Fitting a nanobody to a Caldilineaceae STAS/SEC14 protein

An arginine on one of the target's helices sat at the centre of this site, ringed by nanobody side chains. The target was a STAS/SEC14 domain-containing protein from a Caldilineaceae bacterium, possibly just one domain of it. All structures and binding effects here were computed, and none was measured.

Target sequence: MTVIEVSAQIAVPDLLAAMEKLPTNELDELLQEARALQIRRKEEAELLSLIHWQLPPIQATRLKNLSQKQEEERITEEERRELLELTDMVEQADVERAEALWTLAQQRQLPLRDLLRQLNLERHLG

Starting nanobody: QVQLVESGGGLVQPGRSLRLSCAASGYISRLNEMAWYRQAPGKQRELVASILNGKYTEYADSVKGRFTISRDNGKNTVYLQMNSLKPEDTAVYYCNVNVDDYWGQGTQVTVSS

Folding the sequences together gives this model.
Amino acid sequence: MTVIEVSAQIAVPDLLAAMEKLPTNELDELLQEARALQIRRKEEAELLSLIHWQLPPIQATRLKNLSQKQEEERITEEERRELLELTDMVEQADVERAEALWTLAQQRQLPLRDLLRQLNLERHLG
Amino acid sequence: QVQLVESGGGLVQPGRSLRLSCAASGYISRLNEMAWYRQAPGKQRELVASILNGKYTEYADSVKGRFTISRDNGKNTVYLQMNSLKPEDTAVYYCNVNVDDYWGQGTQVTVSS
Repeated sequence: MTVIEVSAQIAVPDLLAAMEKLPTNELDELLQEARALQIRRKEEAELLSLIHWQLPPIQATRLKNLSQKQEEERITEEERRELLELTDMVEQADVERAEALWTLAQQRQLPLRDLLRQLNLERHLG
Repeated sequence: QVQLVESGGGLVQPGRSLRLSCAASGYISRLNEMAWYRQAPGKQRELVASILNGKYTEYADSVKGRFTISRDNGKNTVYLQMNSLKPEDTAVYYCNVNVDDYWGQGTQVTVSS
């Protein structure tokens, strides 16, 4: 079957009307593919949420301040425990982000660096 | 600011090995992707290998099975182990962090009889 790619805008009612004209077996196949698409979109949304996760601003500021106190050797034991909790959270999120990026690259059949460019991810090294 | 310093280049005979190092100084944030590129005279810079979070690696087809990228725990140092070197591997090798954000000065690798 020859396929020609075109760009078009189709209203949902018109699409449904066209679907009513399909033989039952072709409609069944279309619905199966639509369900698979729906599942992939939900999975992809969850992957993107992990990729874009950021420490809430208040906690990010606290982490920065606690890190400075540790470097200046003026951190208390309670503050050191708080620092460890925040760094553990970020480290776990980094593991989850890397796994999500790798998974999404496989799903889109892209090299990882191409996916990073596609997502327009500019990491701040600060 | 991140600064990258490559080392370990040199002149070697075909079939021999070299290990390149790239030390990064400064703060490196979360999504820490590091890579090696190379550029031979008159050619465009090309990706050799990359590593994400110390675990997920990718290689150019021309080096797969011969080169290994790795990252040092506790330091922001990435390595490229280059085995079974060929004259075609002759190039300036560059370290890169975060997909084109930070580049080192390069280190020359020459593979020649």

Numbering runs sequentially along each chain, without an antibody scheme. The central arginine was target R113, touched by binder E33, Y37, L47, S50, N96 and V99. Nearby, the nanobody's CDR2 loop lay across target A98, L101, W102 and L112. Each round edited the best design so far, called the parent.

Round 1. R30->P in CDR1 lowered predicted affinity. In the parent, this arginine had formed a salt bridge with target D94, hydrogen-bonded to the backbone of W53 and lain against W53, D94 and R97, despite sharing R97's charge. The variant could not be placed with confidence. Proline offers neither reach nor charge, and it may also have constrained the loop.

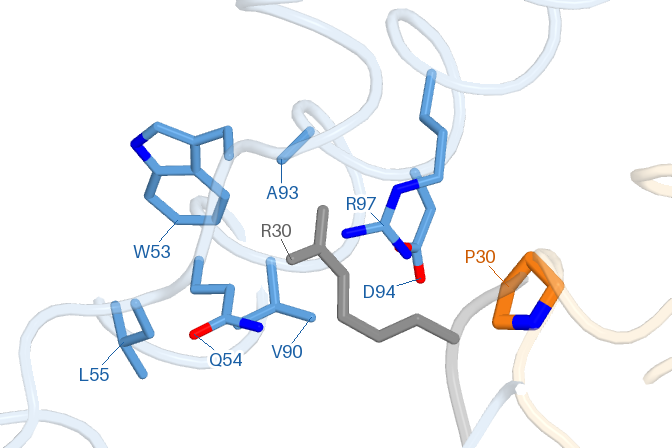
R30->P laid onto the parent's pose near target W53, D94 and R97, with the old side chain gray, the new one orange and target residues blue. In every panel, a dashed line is a polar contact in that particular model; the discussion ignores those that don't recur across predictions.

Round 2. With E58->S in CDR2, computed binding went down sharply. The glutamate had rested on target P111 and L112 and hydrogen-bonded to the L112 backbone. No reliable pose emerged for serine, which was probably too short to make that bond.

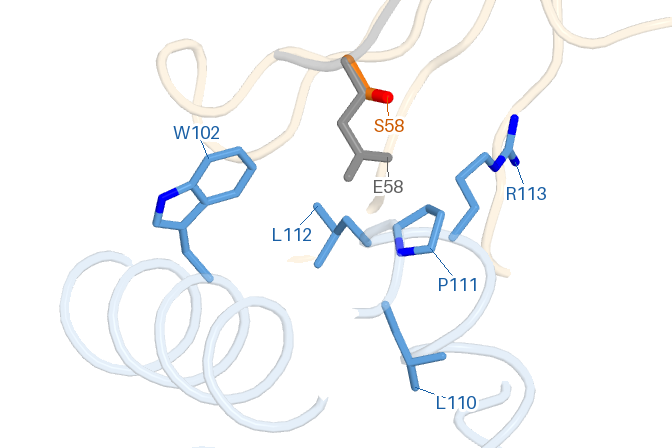
E58->S on the parent's pose, beside target P111, L112 and R113.

Round 3. Y27->R/E33->D/Y56->R made the modelled interaction much weaker. Binder Y27 had no lasting contact, but E33 had paired with target R113, and Y56 had covered target A98, E99 and W102. Shortening the acid or replacing the ring with a cation could each have hurt, and the uncertain pose could not separate them.

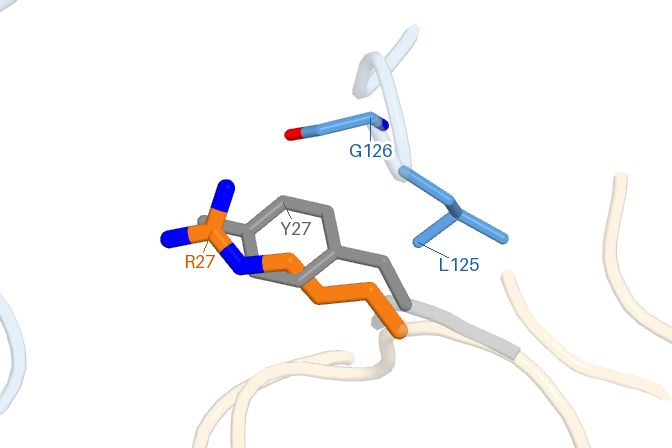
Y27->R on the parent's pose, with target L125 and G126.

Round 4. Y56->E alone brought a large decrease in predicted affinity, with no dependable pose. This CDR2 tyrosine had offered a broad ring to target A98 and W102. Glutamate would instead put a negative charge on that largely nonpolar patch, close to the target's own E99.

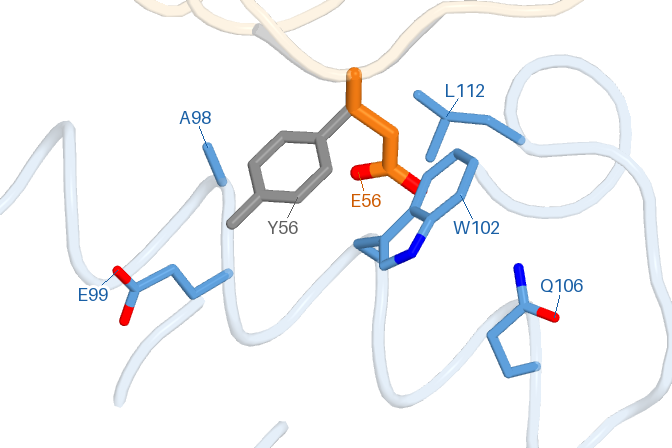
Y56->E on the parent's pose, facing target A98, E99 and W102.

Round 5. Computed binding also fell steeply with Y56->V, and the placement was unresolved. Valine is hydrophobic and uncharged, so an unwelcome charge could not be the whole story at this position. Its short branches probably could not span target A98 to W102 as tyrosine had.

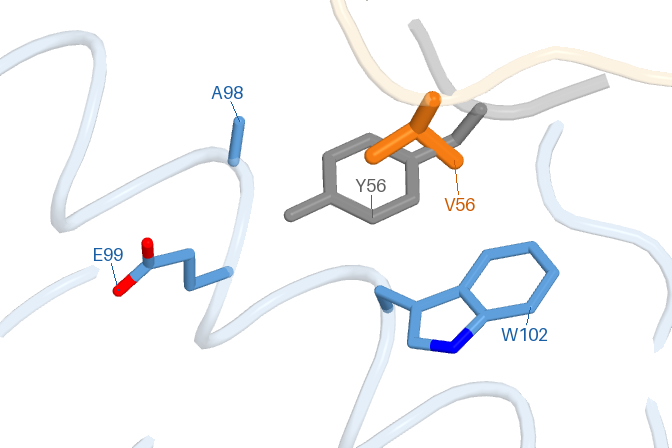
Y56->V with target A98, E99 and W102.

Round 6. L52->I/N98->F/Y102->F left the modelled interaction far weaker and the pose in doubt. Binder L52 had nestled against target A98, L101 and L112, while in CDR3, N98 only grazed target R113 and Y102 had no steady partner. Isoleucine branches closer to the backbone and may have fitted that hydrophobic patch poorly, though it was not tested alone.

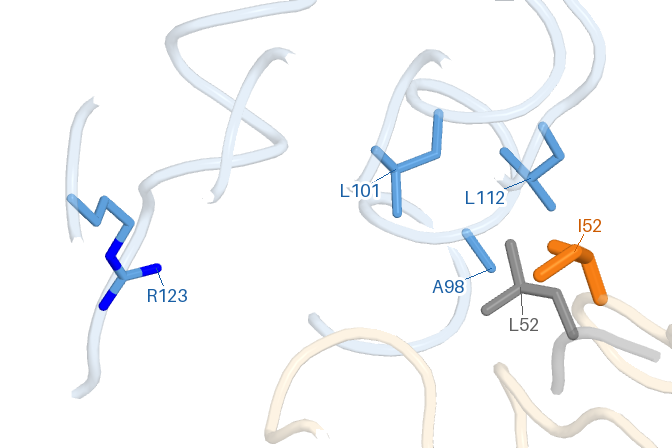
L52->I among target A98, L101 and L112.

Round 7. Predicted affinity decreased with L31->T in CDR1. The leucine had only brushed target R97 and L116, and the variant gave no trustworthy pose. Such light contacts did not explain the loss.

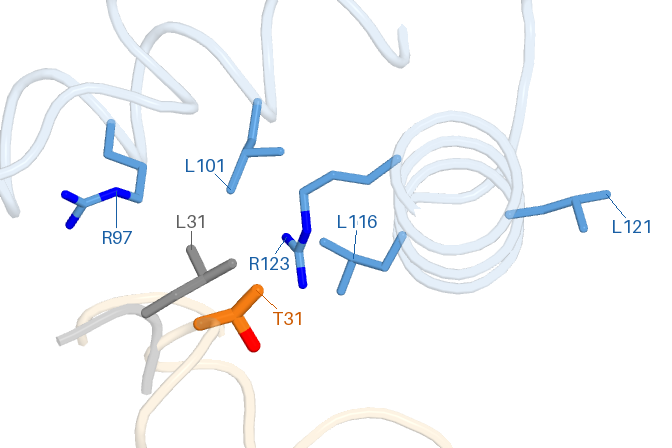
L31->T near target R97, L101 and L116.

Round 8. S50->W/N53->Q/Y56->L, all in CDR2, sent computed binding far down. S50 had sat against target R113, N53 against target A98, and Y56 across its usual patch. No convincing complex formed in the model. Tryptophan may have crowded R113, but the tyrosine ring was lost at the same time.

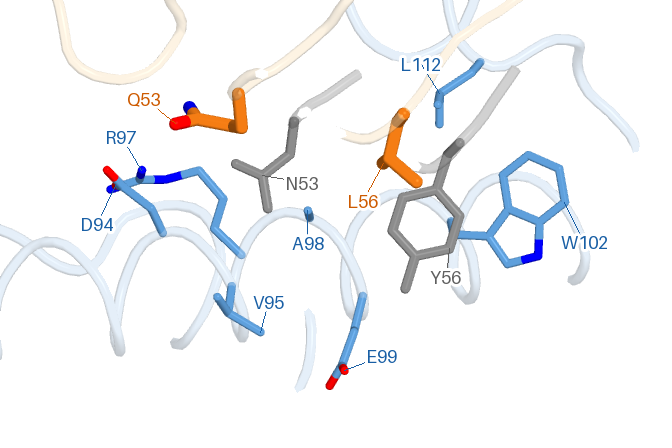
N53->Q and Y56->L along target V95, A98, E99 and W102.

Round 9. The modelled interaction got much weaker with Y56->S, which had no settled pose. Serine retained a hydroxyl but none of the ring that had lain on target A98, E99 and W102. A hydroxyl so near the backbone was apparently no substitute.

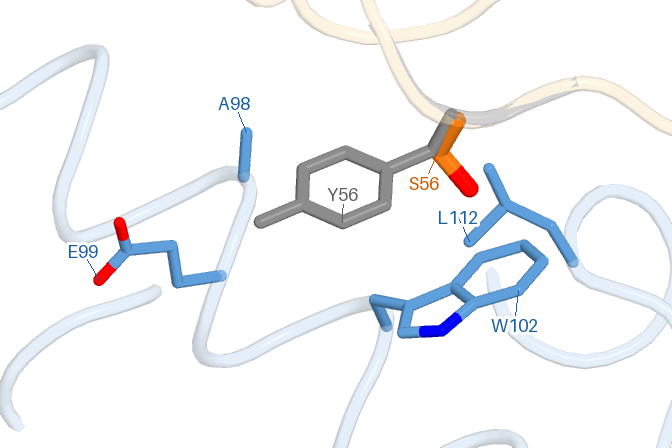
Y56->S on the parent's pose, opposite target A98, E99 and W102.

Round 10. S29->T/L31->F/D100->I decreased predicted affinity and left the placement uncertain. Binder S29 had no regular contact and L31 only faint ones, whereas D100 in CDR3 had made a salt bridge with target R117. Isoleucine cannot make that pairing, a plausible cost, although the bulkier ring at 31 could also have contributed.

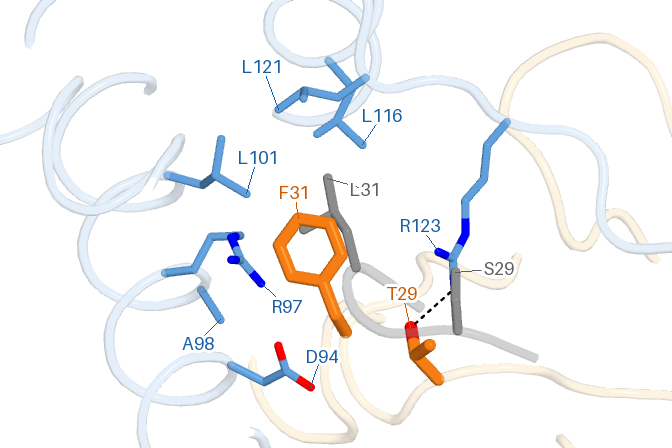
L31->F and S29->T near target D94, R97 and L116.

Round 11. For N32->D/Y56->P/V99->I, computed binding dropped a long way, with no credible pose. Binder N32 had not consistently reached the target, while V99 had leaned on target R113, L116 and R117. Given the earlier single edits, losing Y56 could have been enough, so little was learned about the other two.

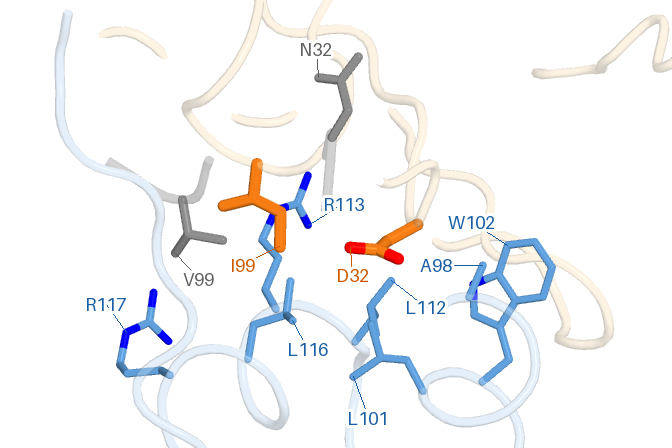
V99->I and N32->D near target R113, L116 and R117.

Round 12. R30->I/E33->L/N98->V left predicted affinity about the same. The pose shifted, with I30 lying on target D94 and V95 in place of the arginine's polar bonds. L33 gave up the salt bridge to target R113 but touched L112, R113 and L116, and V98 still only skimmed R113. Binder L31 gained target A98, while binder L47 and V99 lost R113. Gains and losses may have cancelled, and the parent stayed.

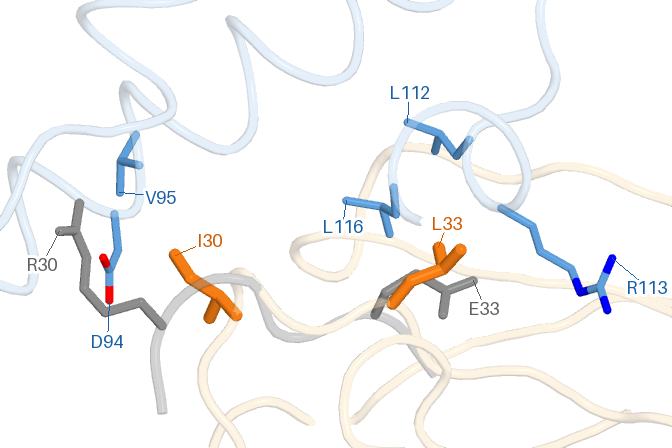
R30->I and E33->L with target D94, V95, L112, R113 and L116, the old binder laid onto the new pose.

Round 13. Computed binding held roughly level with N53->D. Aspartate sat on target A98 just as asparagine had. The pose moved, however: binder R30 swapped its salt bridge from target D94 to E91, lost its bond to W53 and escaped R97's like charge, while binder L31 reached A98. With no net gain, the edit was not kept.

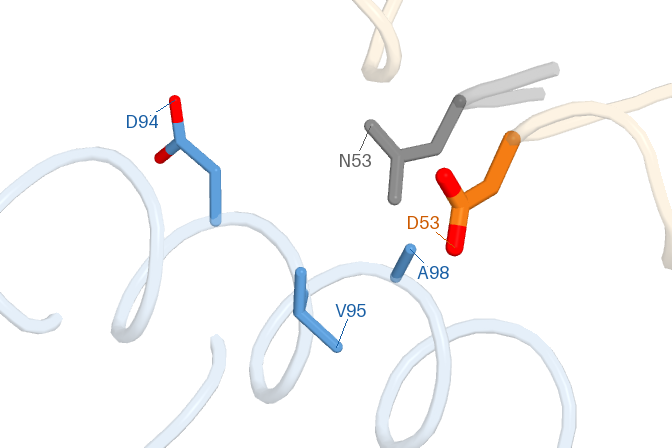
N53->D beside target D94, V95 and A98.

Round 14. E33->L by itself increased predicted affinity and became the new parent. This CDR1 position lost its salt bridge with target R113, kept its packing on R113 and L116, and added L112. Leucine probably suited the two target leucines and the arginine's hydrocarbon stem better than an acid did. As the pose shifted, binder R30 again left its W53 bond, D94 pairing and R97 repulsion, now pairing with target E91 and touching V95. Binder L31 settled on D94. In hindsight, the other two edits of round 12 seem jointly to have cancelled this benefit.

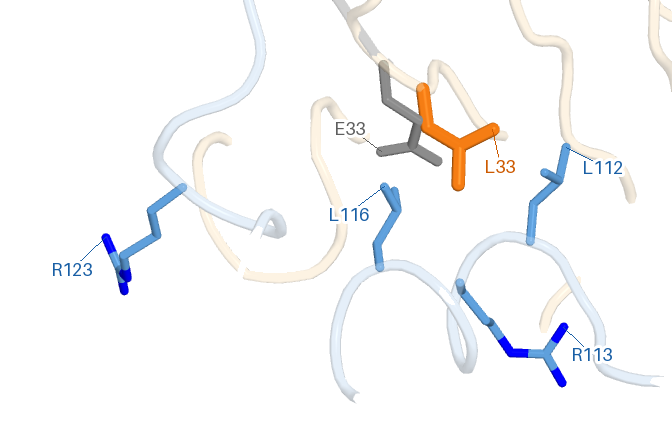
E33->L against target L112, R113 and L116.

Round 15. Y56->A weakened the modelled interaction greatly, and no firm pose was found. The tyrosine had still covered target A98, E99 and W102 in the new parent. Trimming it to a methyl group added no charge or bulk, which pointed to the missing contact surface as the cause.

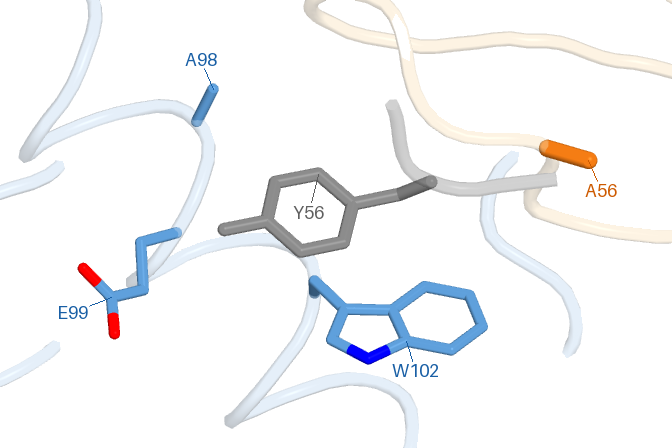
Y56->A on the parent's pose, across from target A98, E99 and W102.

Round 16. Y56->D/T57->R/D100->K cut predicted affinity heavily and gave an unreliable pose. Binder T57 had been just within reach of target W102. D100 had paired with target R117 while sitting near the like-charged E122, so lysine might have eased one repulsion only to create another. The loss of Y56 obscured any such effect.

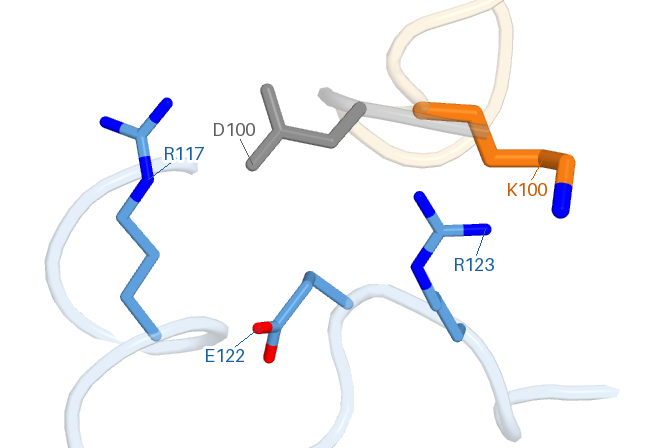
D100->K on the parent's pose, near target R117, E122 and R123.

Round 17. Computed binding went up with N53->S/T57->P/N98->G, and all three were carried forward. Binder S53 touched target A98 more lightly than asparagine had, and P57 lost a faint contact with target W102. G98 brushed target E122 and R123 where asparagine had brushed E122 and L125, and binder L31 lost L125. These contacts did not account for the gain. Proline and glycine may have favored useful loop shapes, but no edit was isolated.

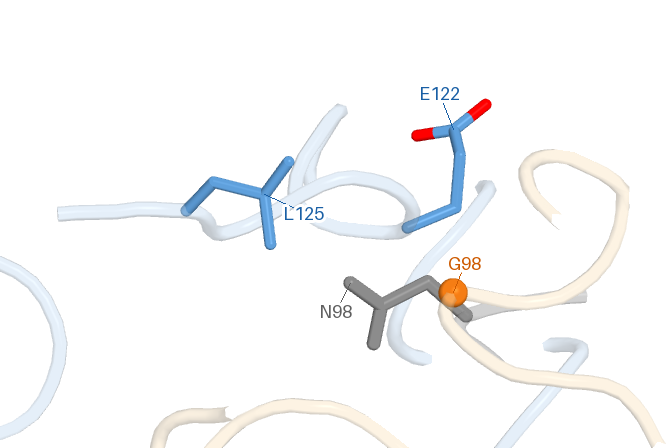
N98->G near target E122 and L125.

Round 18. Y56->F/G98->L/D101->T produced a far weaker modelled interaction that could not be positioned securely. Phenylalanine kept the ring that had faced target W102 and dropped only the hydroxyl. Binder G98 and D101 had lightly touched the target loop spanning E122 to L125. The hydroxyl may have mattered, or leucine may have disturbed CDR3, so phenylalanine's own effect remained unknown.

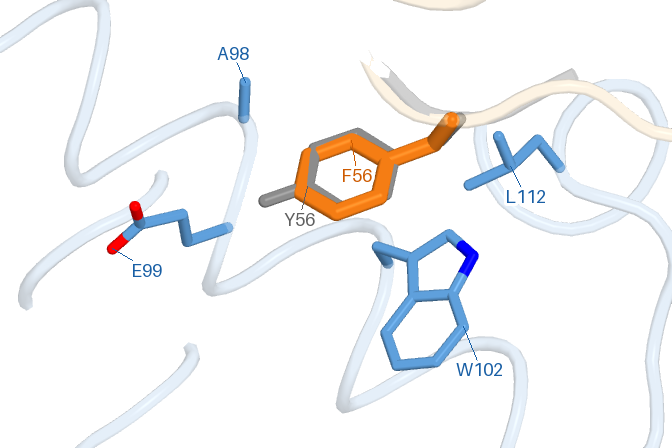
Y56->F beside target A98, E99, W102 and L112.

Round 19. Predicted affinity decreased steeply with Y56->D/D100->R/Y102->F, again without a clear pose. The edits removed the ring from target W102 and set a positive charge where binder D100 had paired with target R117. Binder Y102, by then resting on target L125, lost its hydroxyl. The first two seemed the likelier costs.

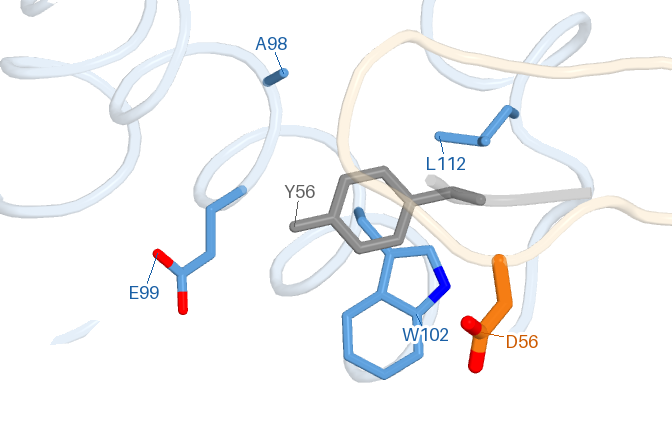
Y56->D on the parent's pose, near target A98, E99 and W102.

The best design was the round 17 parent, carrying E33->L/N53->S/T57->P/N98->G. Its computed binding was far better than the starting nanobody's, and its predicted interface was moderately confident.

Final nanobody: QVQLVESGGGLVQPGRSLRLSCAASGYISRLNLMAWYRQAPGKQRELVASILSGKYPEYADSVKGRFTISRDNGKNTVYLQMNSLKPEDTAVYYCNVGVDDYWGQGTQVTVSS

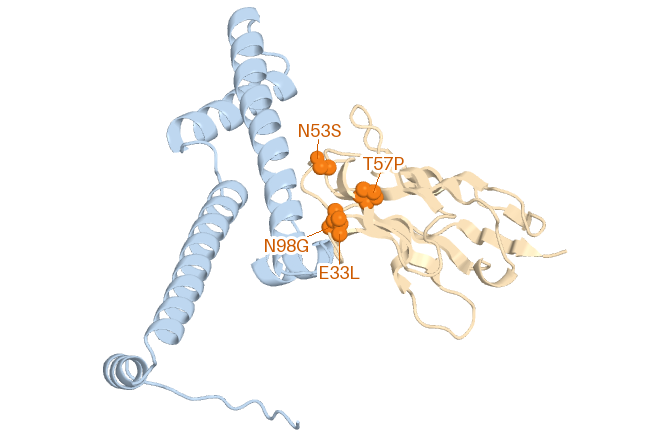
The final complex, with the target pale blue, the binder pale orange and the side chains that differ from the start as orange spheres.

For this target, the predictions favored hydrophobic cover on the helices, supported by a few polar anchors. Binder position 56 did best with tyrosine across target A98, E99 and W102, and every design that replaced it fared far worse. Position 33 favored leucine over glutamate against target R113 and L116, even at the price of a salt bridge. Position 58 favored glutamate, long enough to reach the target's L112 backbone, and position 31 favored leucine, which ended up on target D94, R97 and A98.

Other contacts in the final model had less direct support: binder L52 on the target's hydrophobic patch, R30 paired with target E91, D100 paired with target R117, and framework Y37 and L47 at target R113. Binder S53, P57 and G98 were favored only as a set. The predictions argued against small or acidic residues at 56, serine at 58, proline at 30 and threonine at 31, and more tentatively against giving up the acid at 100.